Q: The target is ADP-ribosylation factor 6, with this sequence: MGKMISKIFGGKEMRILMLGLDASGKTTILYKLKLNGHSITTIPTVGFNVETISFKKFRMSVWDVGGQDKIRPLWRHYFTGTQGLIFVVDCADHDRINEARQEFHKIVNDREMVDAIILVFANKQDLPNAIKPHDLQERLGLTRLQNRIWYVQPCCAASGDGLLEGLTWLTSNYKQAMKEASNH

The starting minibinder is: EKDYDIYFKGKKITPLEYINAVEDLVREKLVKSMSPYEEGDDIIAQVNLKDGSVEKYIFKEVQ

The two are predicted to dock like this:
């Protein structure tokens, strides 16, 4: 019974896609989650990053894909097999909230994404002018989604506040994500 | 608007094949870093491995 075969699998795995506009804080979130909260090396940037994150009994493959407008056409190439979407919003950037809304709905309405559970990180809540989670869910149109599982998690990527709570939500809802993905 | 085909070692692959291949490398702890860049109109997803080798996935714009 206690025989371990490395890399097997009774473990729980999730494929997570993390998207958001450029400068929303995605890469910071990725490395905070990877390092379990700390040891930031000041980080880059835009890119195509994927990391394996262990949280509770889950092994999560998190794909961080750049959010610059010329990169966004690549996003759909990462949709297949995605079980959870993390959409990161800079809540202090009021000028770009409508742009974020437009991109968000392009993602969640794609047929490859209809079964993904949706976590929105409402980032930069440490700033006093940040759009609050309740207002963000209205401004992103989350309340108009039908038959979707979503949650808005306030966070501050720079400090790490709120990030583990978001992961907790993802892991608590993974059973629904797995059932929807297996329907084909 | 813009769409891309994905190539590895000159052969067209599907998005799922690309994702699975990179995830396998990451899961096996073989990846040192990723260095995406542009080359002309192409976008290169370069994966740098710990043994010093690289794997290049080329996103070519479909016209």

A: Every structure and every change in binding described here is computed rather than measured.

Q: In the first trial, how do methionine in place of the binder's Pro15 and alanine in place of Val26 change affinity?

A: They probably lower it greatly, so the starting design stays the running best. Both positions lie in the binder's helix, where Pro15 rests against the target's His77 and Val26 against its Glu51. The variant has no reliable modelled pose, and neither substitution can be blamed individually.

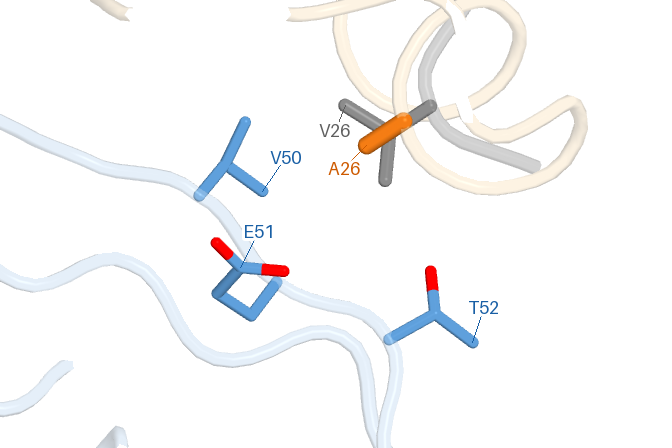
Alanine in place of Val26 near the target's Val50, Glu51 and Thr52, with the old side chain gray, the new one orange and target residues blue. Dashes in these pictures mark polar contacts in a single prediction; a bond that most other predictions lack is treated as absent in the text.

Q: Would you expect tyrosine in place of Arg27, with arginine in place of Glu28, to help engagement?

A: No, the pair is predicted to hinder it. On the binder's helix, Arg27 lies against the target's Arg59, and Glu28 has no steady partner. Separating like charges might seem useful, but the new pose is too uncertain to explain the loss.

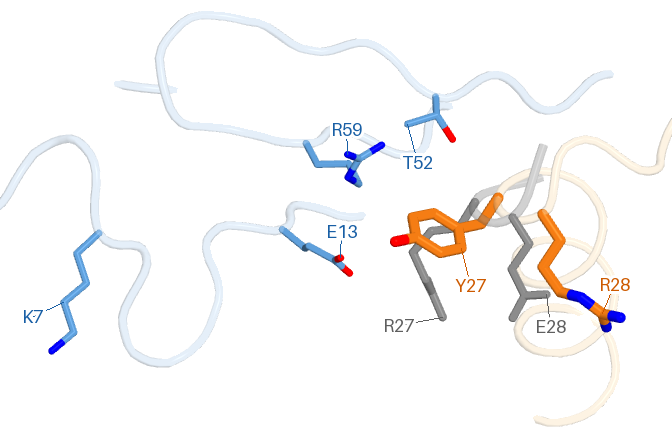
Tyrosine in place of Arg27 and arginine in place of Glu28, with the target's Lys7, Glu13, Thr52 and Arg59.

Q: Does leucine in place of Tyr18, with aspartate in place of Glu38, make a better binder?

A: No, a far poorer one is predicted, with no dependable pose. The binder's helical Tyr18 packs against the target's Trp63 and Tyr78 and hydrogen-bonds to the latter, while Glu38, on a strand, forms a salt bridge with the target's Lys70. Leucine cannot make that hydrogen bond and aspartate has less reach, so either could be responsible.

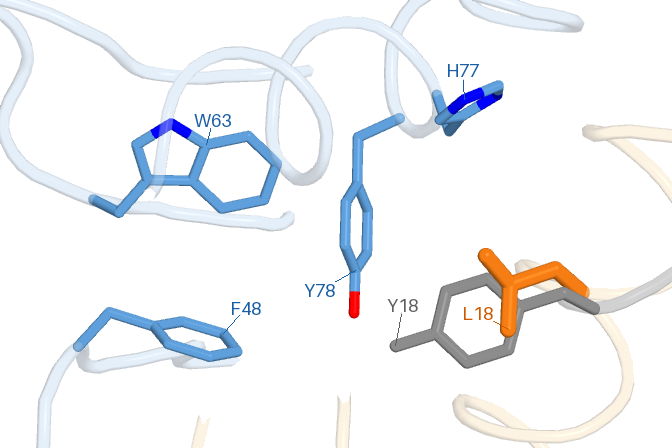
Leucine in place of Tyr18, with the target's Phe48, Trp63, His77 and Tyr78.

Q: Would methionine in place of Ile19 and phenylalanine in place of Met34 help or hurt?

A: They should help, and this becomes the running best. The partners are unchanged: helix position 19 meets the target's Arg15, Trp63 and Tyr78, and strand position 34 its Phe48, Asn49 and Val50. A flexible chain and an aromatic ring may fit these largely nonpolar patches more snugly, though the credit cannot be divided.

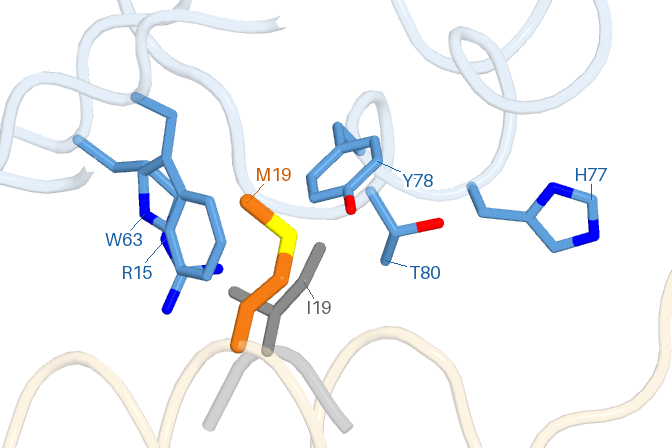
Methionine in place of Ile19, with the target's Arg15, Trp63 and Tyr78.

Q: Is tyrosine in place of the new Met19 predicted to be an improvement?

A: No, a large step backward, leaving no trustworthy pose. The space beside the target's Arg15, Trp63 and Tyr78 accommodates isoleucine or methionine, but a broad, rigid ring is probably too much.

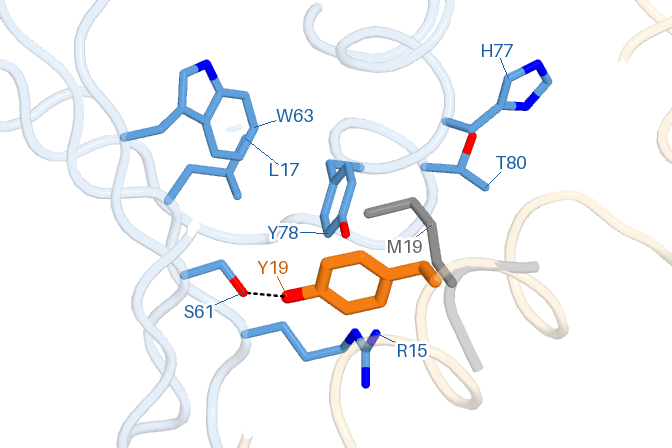
Tyrosine in place of Met19, with the target's Arg15, Trp63, Tyr78 and Thr80.

Q: How does histidine in place of Tyr18 change affinity?

A: It probably raises it greatly, and is carried forward. Histidine gives up contact with the target's Trp63 but keeps the packing and hydrogen bond with Tyr78, which the binder's Phe59 now also reaches. A smaller ring may let the surfaces settle together while preserving a bond that leucine could not offer.

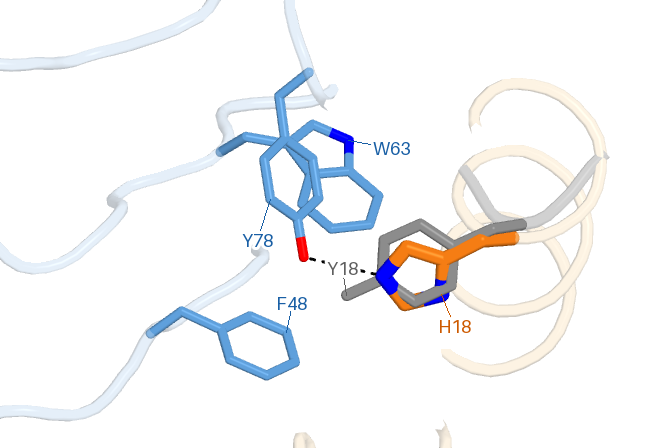
Histidine in place of Tyr18, with the target's Phe48, Trp63 and Tyr78.

Q: Would you expect valine in place of the binder's Ala45 to help engagement?

A: Yes, it should, and it joins the running best. This strand position touches the target's Phe48 before and after, and valine's extra methyl groups plausibly cover the ring better. The binder's Glu38 also gains packing against the target's Lys70.

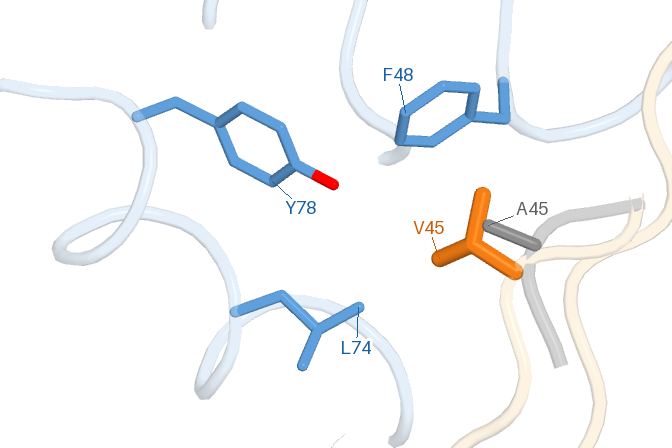
Valine in place of Ala45, with the target's Phe48, Leu74 and Tyr78.

Q: Does leucine in place of Pro15, with tryptophan in place of the binder's Ile43, make a better binder?

A: No, the prediction is far poorer. Pro15 only grazes the target's His77, whereas leucine meets its Tyr78 and Thr80. Tryptophan, on a strand, adds the target's Ile71 to the existing Leu74 contact. However, the binder loses links from Asp3 to the target's His77, Leu16 to Thr80, and Arg27 to Glu13, suggesting that added bulk shifts it.

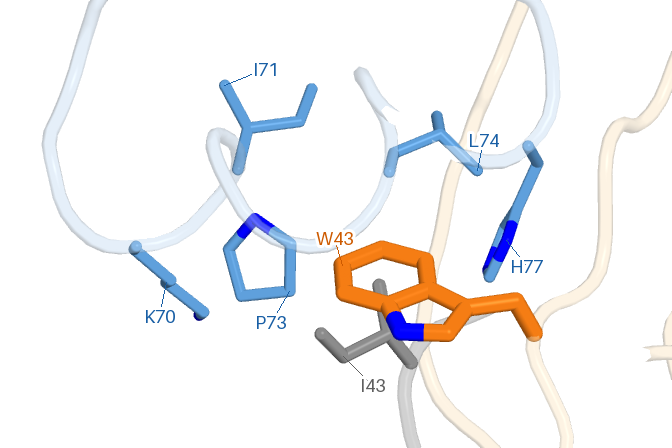
Tryptophan in place of Ile43, with the target's Lys70, Ile71 and Leu74.

Q: Would tyrosine in place of Asp3, again with tryptophan in place of Ile43, help or hurt?

A: They are expected to help, and both are kept. The binder's loop residue 3 trades a salt bridge with the target's Arg76 and a hydrogen bond to His77 for packing on Arg76. Tryptophan spreads from the target's Leu74 onto Lys70 and Ile71, presumably burying more nonpolar surface, while the binder's Glu38 loses its packing on Lys70. Neither substitution is isolated, but leucine at 15 now looks the likelier cause of the previous loss.

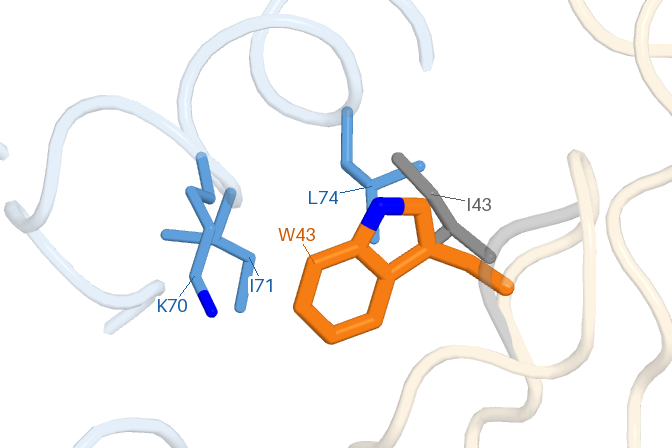
Tryptophan in place of Ile43, beside the target's Lys70, Ile71 and Leu74.

Q: Are asparagine in place of Glu23 and phenylalanine in place of Lys29 predicted to be an improvement?

A: No, roughly equal, so neither is kept. Helix position 23 loses its salt bridge with the target's Arg15 and its contact with Ser61, but still packs against and hydrogen-bonds to Trp63. Loop position 29 stays on the target's Thr41, and the binder's Met19 exchanges Arg15 for Thr80. The salt bridge may be dispensable, or its loss offset.

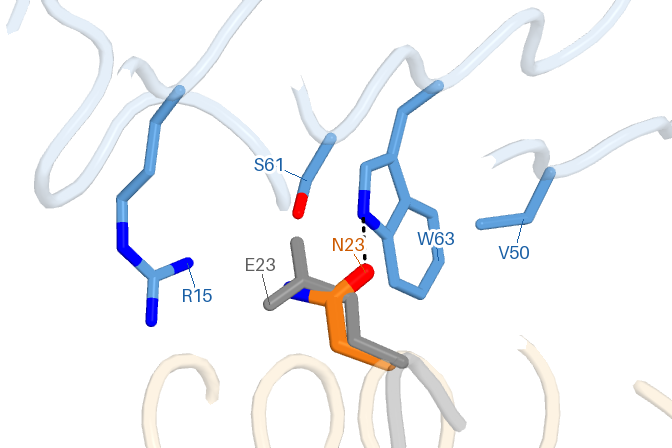
Asparagine in place of Glu23, with the target's Arg15, Ser61 and Trp63.

Q: How does proline in place of Val31 change affinity?

A: It probably lowers it sharply. This binder loop residue loses its contact with the target's Thr42 and finds no steady replacement. Proline also restricts the backbone, which may disturb the adjoining strand where it meets the target.

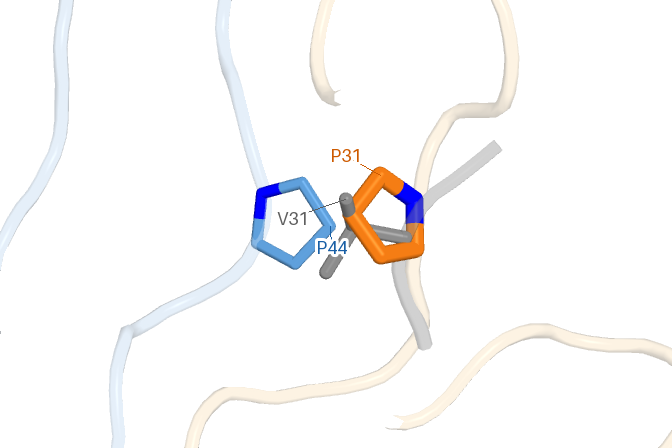
Proline in place of Val31 near the target's Pro44, with the old binder laid onto the new pose.

Q: Would you expect isoleucine in place of Leu16 to help engagement?

A: No, predicted engagement seems unaffected, and leucine stays. Both pack from the binder's helix onto the target's Thr80, a loop residue that apparently accepts either shape.

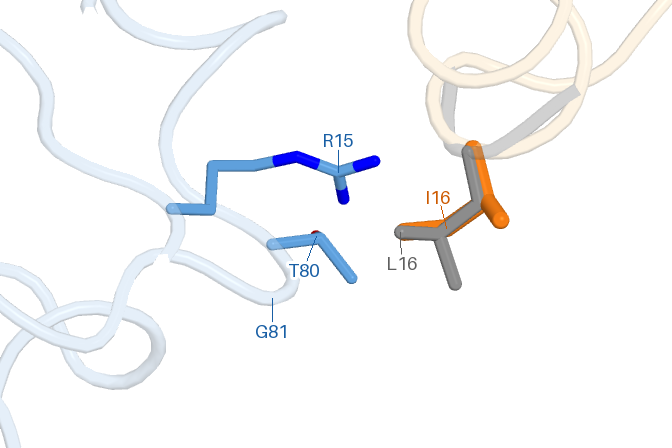
Isoleucine in place of Leu16, with the target's Arg15, Thr80 and Gly81.

Q: Does glutamate in place of Lys29 make a better binder?

A: No, it is predicted to be on par, and is not kept. Contact with the target's Thr41 becomes faint, and the reversed charge makes little difference, suggesting that this loop side chain contributes little.

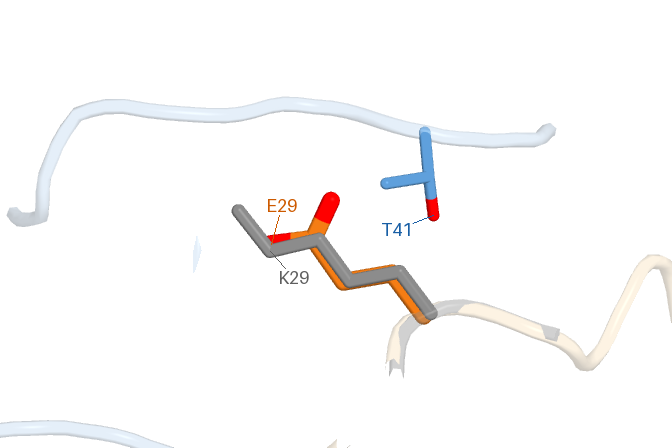
Glutamate in place of Lys29, with the target's Thr41.

Q: Would threonine in place of Glu38 help or hurt?

A: Neither, in the predictions, so glutamate remains. Threonine gives up the salt bridge and hardly reaches the target's Lys70. That bridge seems optional here, which casts suspicion on leucine at 18 in the earlier trial with aspartate at 38.

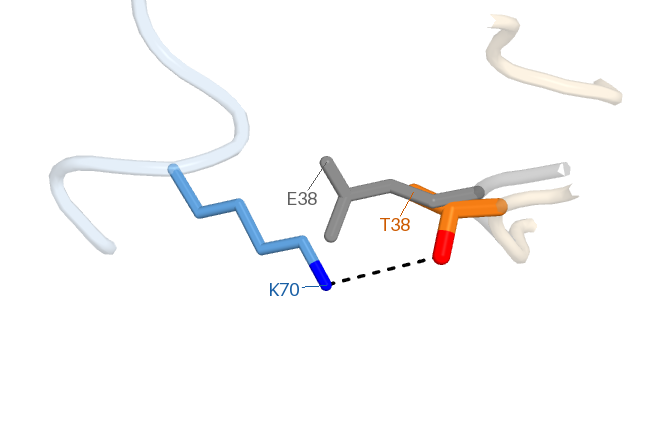
Threonine in place of Glu38, with the target's Lys70.

Q: Is threonine in place of Ser33 predicted to be an improvement?

A: No, about equal, and serine stays. From the binder's strand, serine merely brushes the target's Ile43 and Thr45, so threonine's lack of steady contact probably costs little.

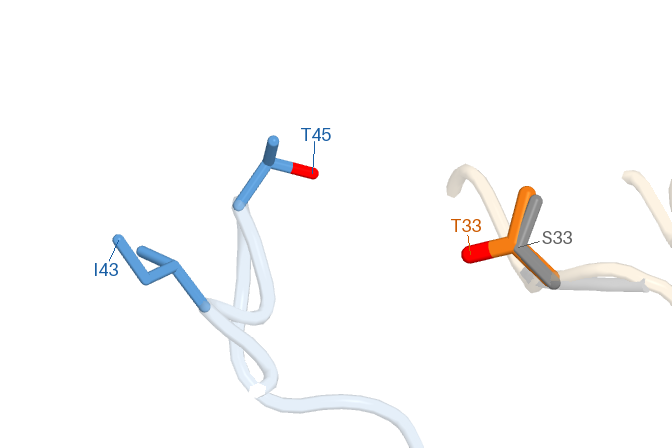
Threonine in place of Ser33, with the target's Ile43 and Thr45.

Q: How does glutamate in place of Lys32 change affinity?

A: It probably leaves it unchanged, and is not adopted. The binder's strand loses both packing and a backbone-to-backbone hydrogen bond with the target's Ile43. The contacts do not explain why this goes unpenalized.

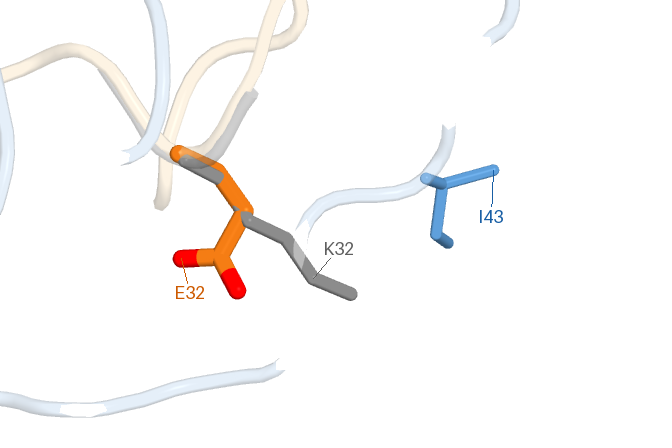
Glutamate in place of Lys32, with the target's Ile43.

Q: Which design is best overall?

A: The one carrying Tyr3, His18, Met19, Phe34, Trp43 and Val45. It has a confidently modelled interface and is predicted to bind far better than the start: EKYYDIYFKGKKITPLEHMNAVEDLVREKLVKSFSPYEEGDDWIVQVNLKDGSVEKYIFKEVQ

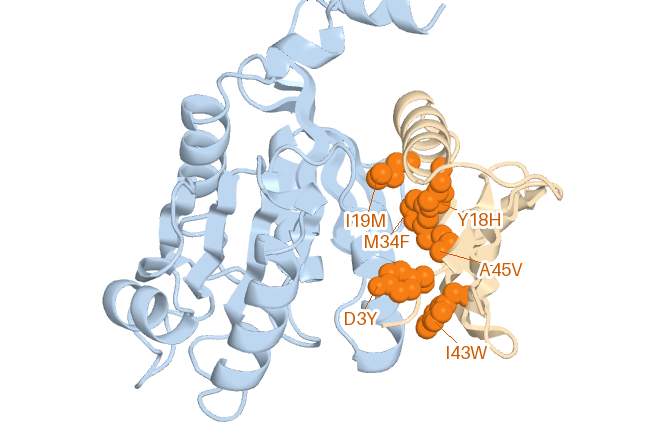
The final complex, with the target pale blue, the binder pale orange and side chains that differ from the start as orange spheres.

Q: What does this target want from a binder?

A: The predictions favor close, mostly nonpolar packing around the target's Phe48, Trp63, Leu74 and Tyr78. On the binder, the clearest preferences are a compact hydrogen-bonding ring at 18, against the target's Tyr78, and a small branched hydrophobe at 45, against its Phe48. Favored as pairs are methionine at 19 with phenylalanine at 34, and tyrosine at 3 with tryptophan at 43. Charge at binder positions 29, 32 and 38 appears to matter little.

The predictions argue against tyrosine at 19 and proline at 31. On weaker evidence from paired substitutions, they also discourage replacing Pro15, losing the hydrogen bond at 18, or putting tyrosine at 27 with arginine at 28.